# Stepwise mutation of a minibinder against a Desulfobacterales lipocalin-like protein

The target was a lipocalin-like domain-containing protein from unclassified Desulfobacterales.

Target sequence: MKTFKIALFLVLMTILQTGCGTMNNAPGGNVPEDIRRVFVGMWEGEYVDHEGNLLRTWMQNRSEDGTYTIVFFHHTEEGIYKSTQKGKWWIDRHRFYEIAPDVMEEPEIYRFEILSENEIRFRSIVKDYEFIDRRIQDCHDVETI

Starting binder sequence: RAFDFAQFKNPEQALAFSKYFSQQLKEIKKKRAEENDDGSGSISSDEFLEIFEELLDEFEKSQ

This is the structural model for those sequences.
Amino acid sequence: MKTFKIALFLVLMTILQTGCGTMNNAPGGNVPEDIRRVFVGMWEGEYVDHEGNLLRTWMQNRSEDGTYTIVFFHHTEEGIYKSTQKGKWWIDRHRFYEIAPDVMEEPEIYRFEILSENEIRFRSIVKDYEFIDRRIQDCHDVETI
Amino acid sequence: RAFDFAQFKNPEQALAFSKYFSQQLKEIKKKRAEENDDGSGSISSDEFLEIFEELLDEFEKSQ
């Protein structure tokens, strides 16, 4: 019973939020809510350098309120280090922004390509750096192994 | 904030933790959705980190 009320309520909230740019509860940006919503949730990824070395992996949560927490595993010759960043994310038109004030002086800025609801490619606008975030999903996604 | 070593022996253990985390987190979200009408099982950024650290500790003890 309560589950049906929640599902109906969420649908109504989504419909009401599709108008007139009322998506201002996150740091600045003009983007349709249906596009922004794709970025919300839990994501994982990895970065491999140009030589094929796995340098880091991560797991993160991007919240609807425009906050995020990311945990990196850094793969080094001395071992695997863990680090955490917290900050804010937002989208302005076709650019993705994130800032973790404890470690960044200015936002990181990416162009993005939504490959599916479960995969987003990011490319830095200033560095030769790109990666894919993959949505953390049902454990049965690996059924074909 | 100082770096913490993860006690993973190799990259395969890091990947195994990622799978373990995803499974446990999904079950936590399911339980919250059953117990909380307006919460729907959502996990805040602060809750995510707390759960991550707890699961990492449990995973490392099981190795």

All structures and binding changes described here came from a prediction model, and none was measured.

## The binder's N-terminal loop and first helix

In step 1, what Phe3Tyr + Phe8Arg + Glu53Ile did to predicted binding was weaken it severely. In the starting design, Phe3 had rested on target Tyr81 and Ser83, Phe8 had covered target Phe73 and Ile80, and Glu53 in the second helix had formed a salt bridge with target Lys82. The variant could not be placed reliably on the target. A charge on a nonpolar patch and the loss of an ion pair were both plausible causes, and the starting design remained the current lead.

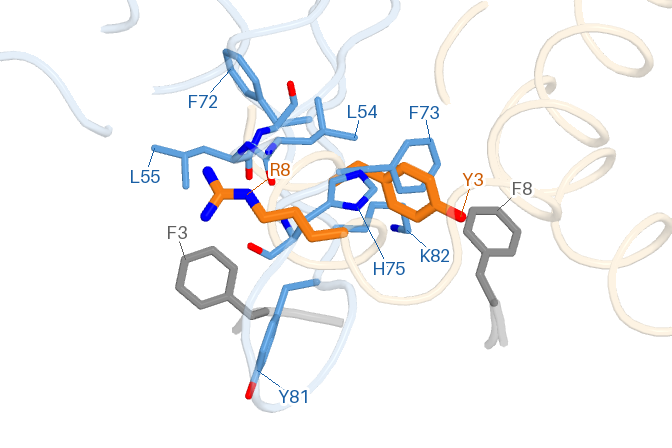
Phe3Tyr and Phe8Arg superposed on the lead's pose near target Phe73, His75, Tyr81 and Lys82, with old side chains in gray, new ones in orange and target residues in blue. The close-ups each come from a single predicted structure, whose polar contacts are dashed; only those that persist from model to model count as bonds in the text.

Under Phe21Tyr + Asn36Pro, in step 2, computed binding was far worse. Phe21, in the first helix, had packed against target Met59, whereas Asn36 lay in a loop without lasting target contact. No dependable pose emerged. The added hydroxyl may have been hard to accommodate beside methionine, or proline may have restricted the loop between the helices.

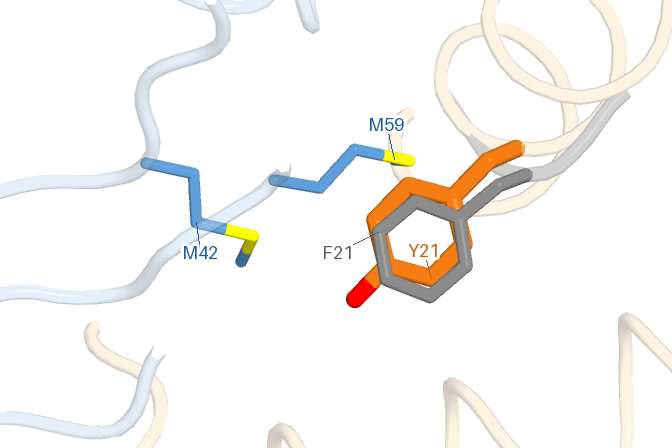
Phe21Tyr beside target Met42 and Met59.

The Phe8Leu + Phe21Lys + Leu49Phe mutant of step 3 was predicted to bind far less avidly than the current lead. It altered three nonpolar contacts: Phe8 with target Phe73 and Ile80, Phe21 with target Met59, and Leu49 with target Thr69 and Thr84. Its placement was again uncertain. Lysine seemed a poor partner for methionine, although the smaller side chain at 8 or the bulkier one at 49 could also have spoiled the fit.

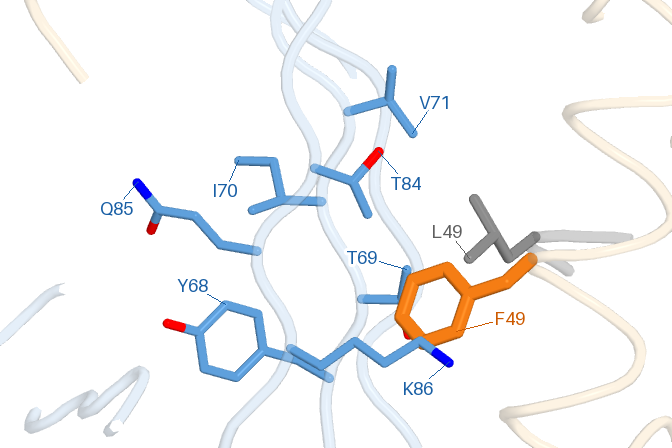
Leu49Phe superposed on the lead's pose near target Thr69, Val71, Thr84 and Lys86.

With Lys29Met, in step 4, the binder's predicted binding ranked alongside that of the current lead. Lys29, in the first helix, had only grazed target Met42, while methionine packed against both Met42 and Gln137. Binder Lys26 also reached target Gln137, and binder Phe52 reached target Lys82. This extra packing brought no evident benefit, and the mutation was not retained at this step.

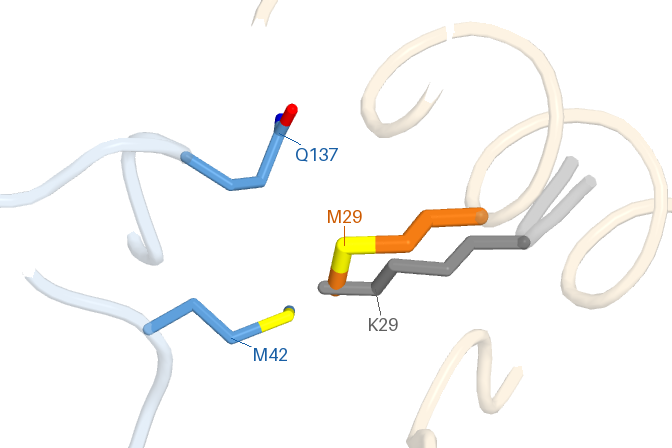
Lys29Met beside target Met42 and Gln137.

## Contacts around target Met59, Phe73 and Lys82

Introduced into the current lead in step 5, Asp37Glu + Leu56Glu produced a loss in predicted binding. Loop position 37 made no persistent target contact with either side chain. In the second helix, Leu56 had packed against target Lys82, and Glu56 formed a salt bridge with it instead. However, the bridge from binder Glu53 to that lysine disappeared, as did the backbone hydrogen bond from binder Ala6 to target Ile80 and the contact of binder Phe5 with target Gly79. The new ion pair therefore seemed to replace an existing one at some cost to the N-terminal loop.

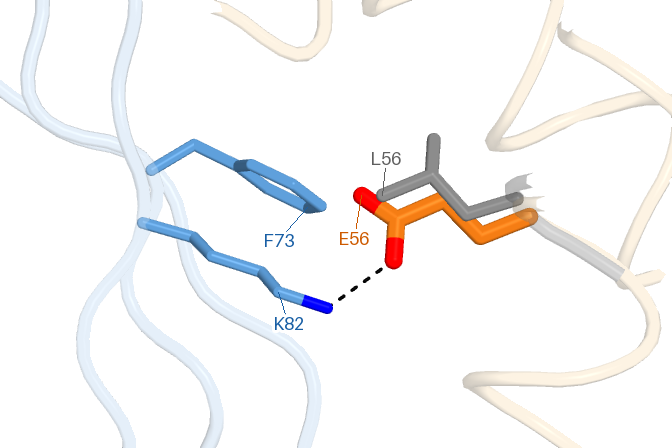
Leu56Glu beside target Phe73 and Lys82.

When Phe17Tyr + Phe48Thr was applied in step 6, modelled association with the target weakened drastically. Phe17 had rested on target Phe73, and Phe48, in the second helix, had occupied a broad site formed by target Met42, Met59, Gln60, Asn61 and Thr69. The model found no convincing arrangement for the complex. Threonine was probably too small and polar for this site, though the hydroxyl added at 17 may have contributed.

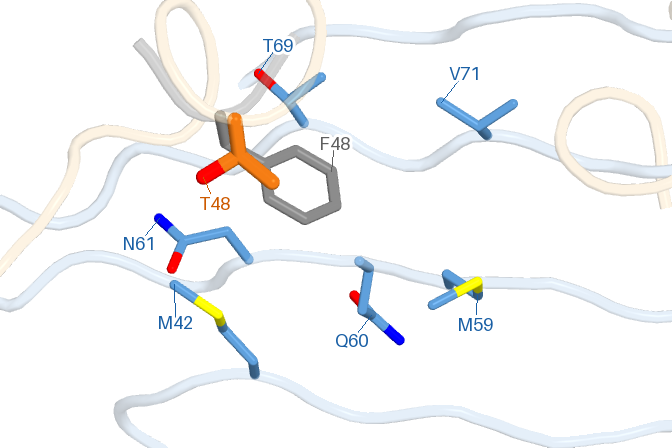
Phe48Thr superposed on the lead's pose among target Met42, Met59, Gln60, Asn61 and Thr69.

In step 7, the predicted effect of Phe3Tyr + Phe17Met was to weaken binding. Tyr3 lost the packing that phenylalanine had made on target Tyr81 and Ser83 and merely brushed Lys82, while Met17 scarcely reached target Phe73. Target Met42 gained a contact with binder Lys29 but lost one with binder Ile43. Both mutated positions had loosened their hold, so either could have accounted for the decline.

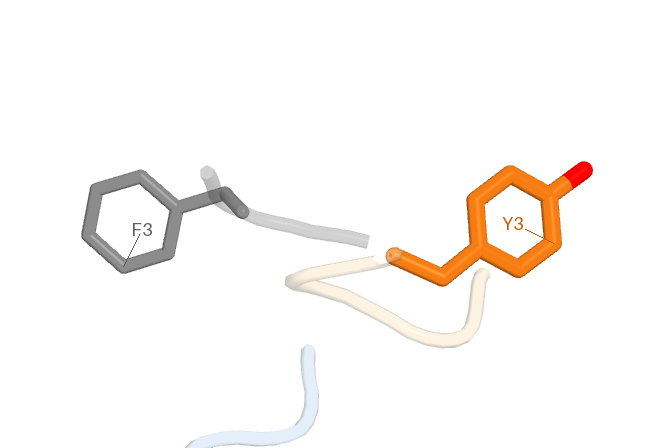
Phe3Tyr with the old binder superposed on the new pose, and no target residue near enough to be drawn.

Under Phe5Lys + Lys29Met, in step 8, predicted binding was better, and this variant became the current lead. Phe5 had lain across target Gly79, Ile80 and Tyr81, whereas Lys5 touched only Tyr81. Met29 again packed on target Met42, and binder Ser18 lost its hydrogen bond to target Glu44. Because Lys29Met alone had been neutral, the gain presumably required Lys5, by itself or in combination. The contacts did not explain why.

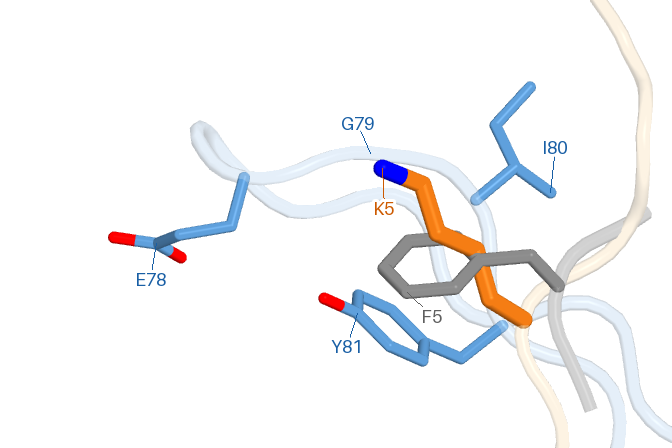
Phe5Lys beside target Glu78, Gly79, Ile80 and Tyr81.

## The second helix and its neighbors on the target's strands

The Ser45Asn mutant of step 9 was expected to bind more avidly than the current lead, and replaced it. At the start of the second helix, Ser45 had hydrogen-bonded to target Ser63 and Thr67, and through its own backbone to Thr69. Asn45 kept the bond to Thr67, bonded to target Asn61 and the backbone of Thr69, and packed against Tyr68 and Thr69. Its longer side chain, with an amide that both donates and accepts hydrogen bonds, apparently matched this polar patch more fully.

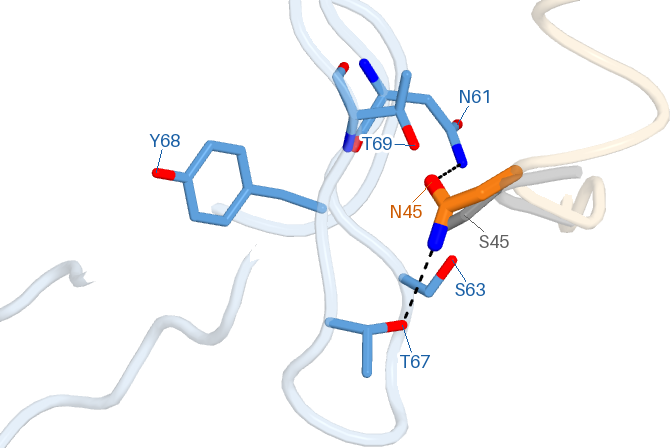
Ser45Asn among target Asn61, Ser63, Thr67, Tyr68 and Thr69.

With Leu25Ile + Phe48Lys, in step 10, the binder fell far below the current lead in predicted binding. Leu25 had packed on target Met42 and Ile136, and Phe48 had filled the adjoining site between target Met42, Met59 and Thr69. No trustworthy pose was obtained. Burying a charge at 48 was the likelier cause, in keeping with the loss that had accompanied threonine there, but a β-branched residue at 25 might also have disturbed the first helix.

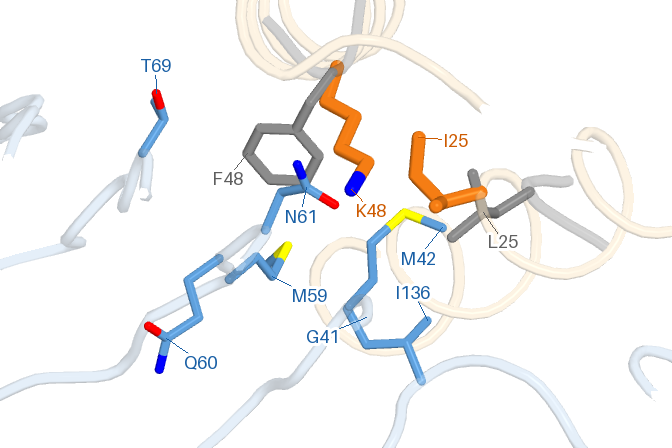
Phe48Lys and Leu25Ile superposed on the lead's pose near target Met42, Met59, Thr69 and Ile136.

Introduced together in step 11, Phe3Lys + Ser44Ile + Phe52Met produced a large loss in computed binding. Phe3 had by then been packing on target His74 and Ser83, but Lys3 held no stable contact. Position 44 only skimmed target Asn61 before and after. Met52 kept the contacts of Phe52 with target Met59 and Val71 but lost Phe73, and binder Asn45 lost its bond to the backbone of target Thr69. New contacts from binder Leu15, Ser22 and Leu56 to target Leu54, Glu44 and Phe73, respectively, did not compensate. The loss of either aromatic ring may have been responsible.

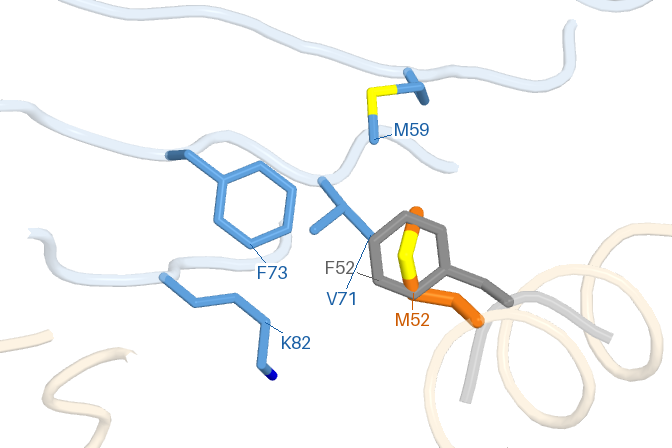
Phe52Met beside target Met59, Val71, Phe73 and Lys82.

## The N-terminal segment and the target's sheet

When Phe3Met + Met29Gln was applied in step 12, predicted binding stayed essentially unchanged. Met3 kept the contact with target His74 but not Ser83, and Gln29 kept target Met42 but not Gln137. Binder Lys5 gained a hydrogen bond to the backbone of target Glu78. Both positions appeared to tolerate a flexible, uncharged side chain, and the current lead was kept.

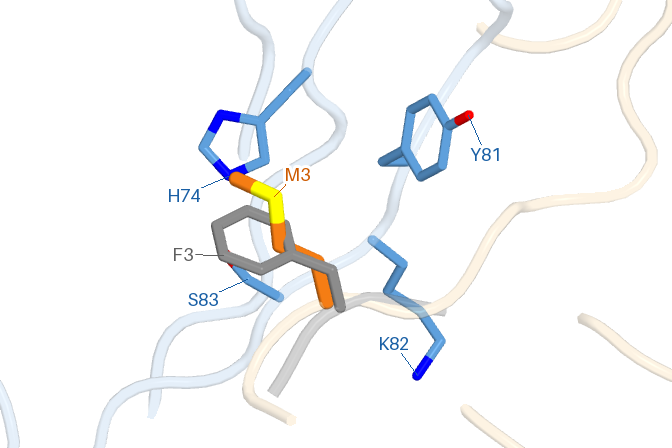
Phe3Met near target His74, Tyr81, Lys82 and Ser83.

In step 13, Ala2Glu left predicted binding about as it was. Glutamate, like alanine, made only glancing contact with target Lys82, Ser83 and Thr84, and it formed no salt bridge with the lysine. Binder Pro11 lost its packing on target His75 without evident consequence. The mutation was not carried forward.

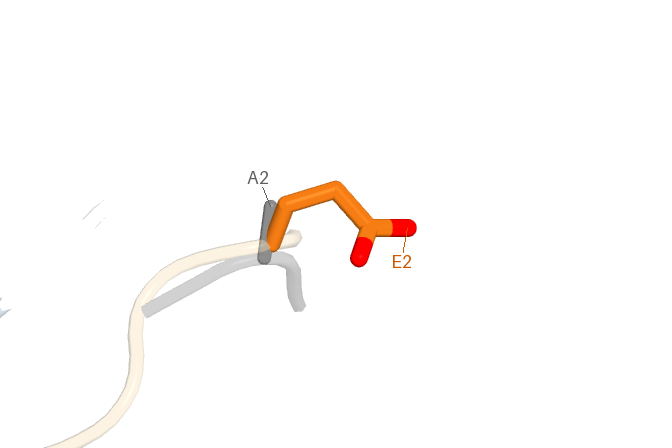
Ala2Glu, with no target residue near enough to be drawn.

Under Asn10Gly + Pro11Ser + Ser18Met, in step 14, modelled binding was better, and all three mutations entered the current lead. Position 10 remained at the fringe of target Ile80. Ser11, at the start of the first helix, hydrogen-bonded to target His75, on which proline had packed. Ser18 had hardly reached target Glu44 and Met59, whereas Met18 packed against both and against Thr57. Binder Lys5 also bonded to the backbone of target Glu78, and binder Leu15 met target Leu54, while binder Ala6 lost target Phe73. Filling the space at 18 and adding a polar contact at 11 were both reasonable explanations, but neither was tested alone.

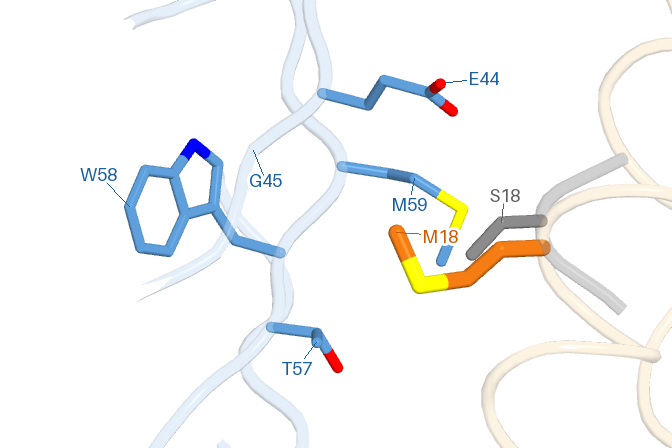
Ser18Met beside target Glu44, Thr57, Trp58 and Met59.

The Phe3Met + Phe48Leu mutant of step 15 was predicted to bind more avidly than the current lead, and succeeded it. Met3 retained target His74 and Tyr81 while giving up Ser83, and Leu48 reached all the target residues that Phe48 had. Binder Asp4, Ala6 and Ala14 gained packing on target Lys82, Phe73 and Ile80, respectively, while binder Phe17, Met18 and Phe21 lost target Met59, Thr57 and Ile136. Unlike threonine or lysine, leucine kept position 48 both nonpolar and fairly large, and it may have let the binder settle differently. Phe3Met had been part of a neutral pair in step 12, which pointed toward Leu48 without isolating it.

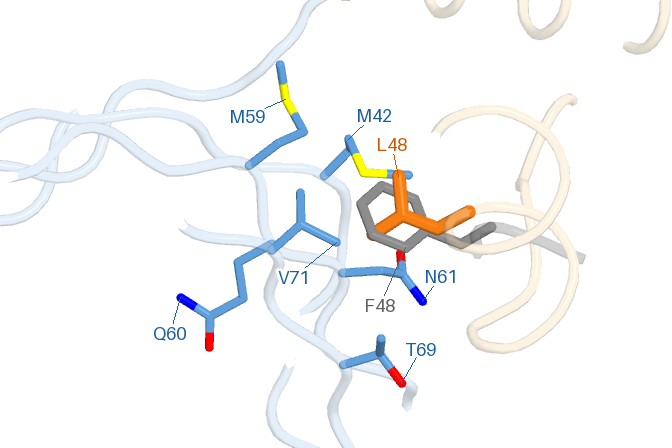
Phe48Leu among target Met42, Met59, Gln60, Asn61, Thr69 and Val71.

With Phe8Glu + Asp46Leu, in step 16, the binder was expected to rank far below the current lead. Phe8 had covered target Phe73 and Ile80, and Asp46, in the second helix, had formed a salt bridge with target Lys86. The complex could not be modelled with confidence. As in step 1, a charge had been placed at a nonpolar contact and an ion pair removed. Arginine, leucine and glutamate at 8 had all accompanied large losses, suggesting a need for the ring, although each had come with other mutations.

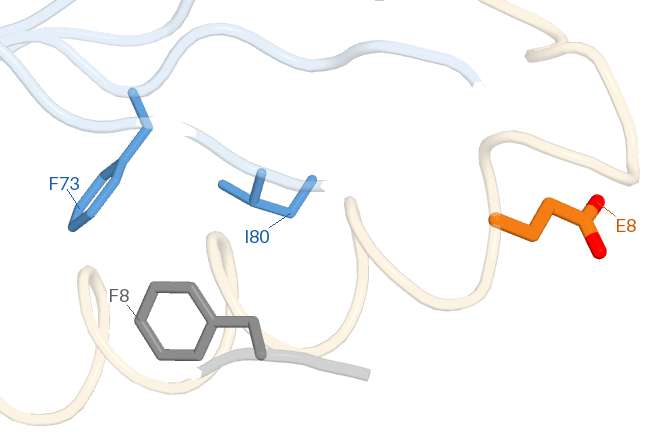
Phe8Glu superposed on the lead's pose beside target Phe73 and Ile80.

Introduced into the current lead in step 17, Ala2Arg produced no net change in predicted binding and was not retained. Arginine, like alanine, only brushed target Lys82 and Ser83. Neither charge had mattered at this position, probably because it lay at the rim of the interface.

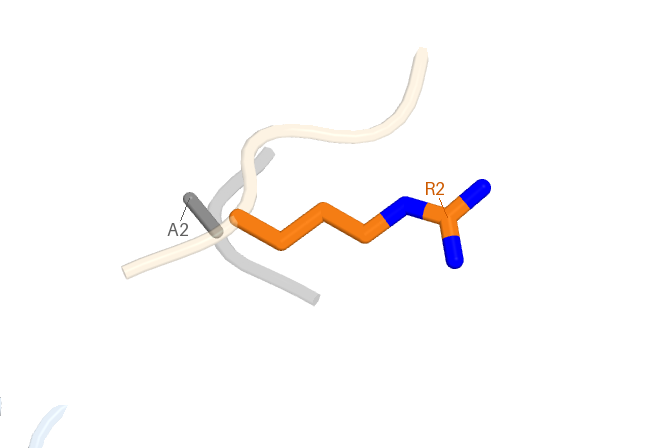
Ala2Arg, with no target residue near enough to be drawn.

## The overall interface

The best design was the lead from step 15, which carried Phe3Met + Phe5Lys + Asn10Gly + Pro11Ser + Ser18Met + Lys29Met + Ser45Asn + Phe48Leu. It was predicted to bind far better than the starting design, and its interface was modelled with confidence.

Final binder sequence: RAMDKAQFKGSEQALAFMKYFSQQLKEIMKKRAEENDDGSGSISNDELLEIFEELLDEFEKSQ

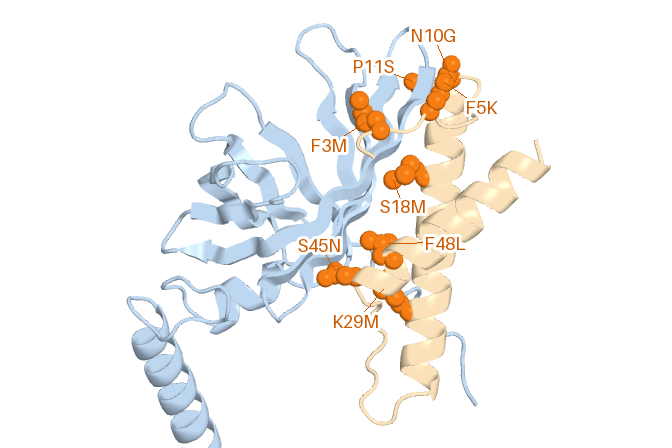
The whole final complex, with the target in pale blue, the binder in pale orange and side chains that differ from the start as orange spheres.

The predictions favored a binder that covered two neighboring nonpolar regions of the target's sheet. Target Met42 and Met59 were met by binder Met18, Phe21, Leu25, Met29 and Leu48, with leucine or phenylalanine suiting position 48. Target Val71, Phe73 and Ile80 were covered by the rings of binder Phe8, Phe17 and Phe52, which no successful variant replaced.

Around this core, the favored polar contacts were an amide at binder position 45 for target Asn61, Ser63, Thr67 and Thr69, and a hydroxyl at 11 for target His75. The best design also kept salt bridges from binder Asp4 and Asp46 to target Lys82 and Lys86, and backbone hydrogen bonds from binder Asp4 and Ala6 to target Lys82 and Ile80. Binder position 3 accepted phenylalanine or methionine, position 5 accepted lysine, and position 2 tolerated either charge.

The predictions disfavored variants with charged or more polar side chains at binder positions 8, 17, 21 and 48, with methionine in place of the rings at 17 or 52, or with a further acid at 56 competing for target Lys82. These cautions all came from combined mutations, so the share of each remained an inference.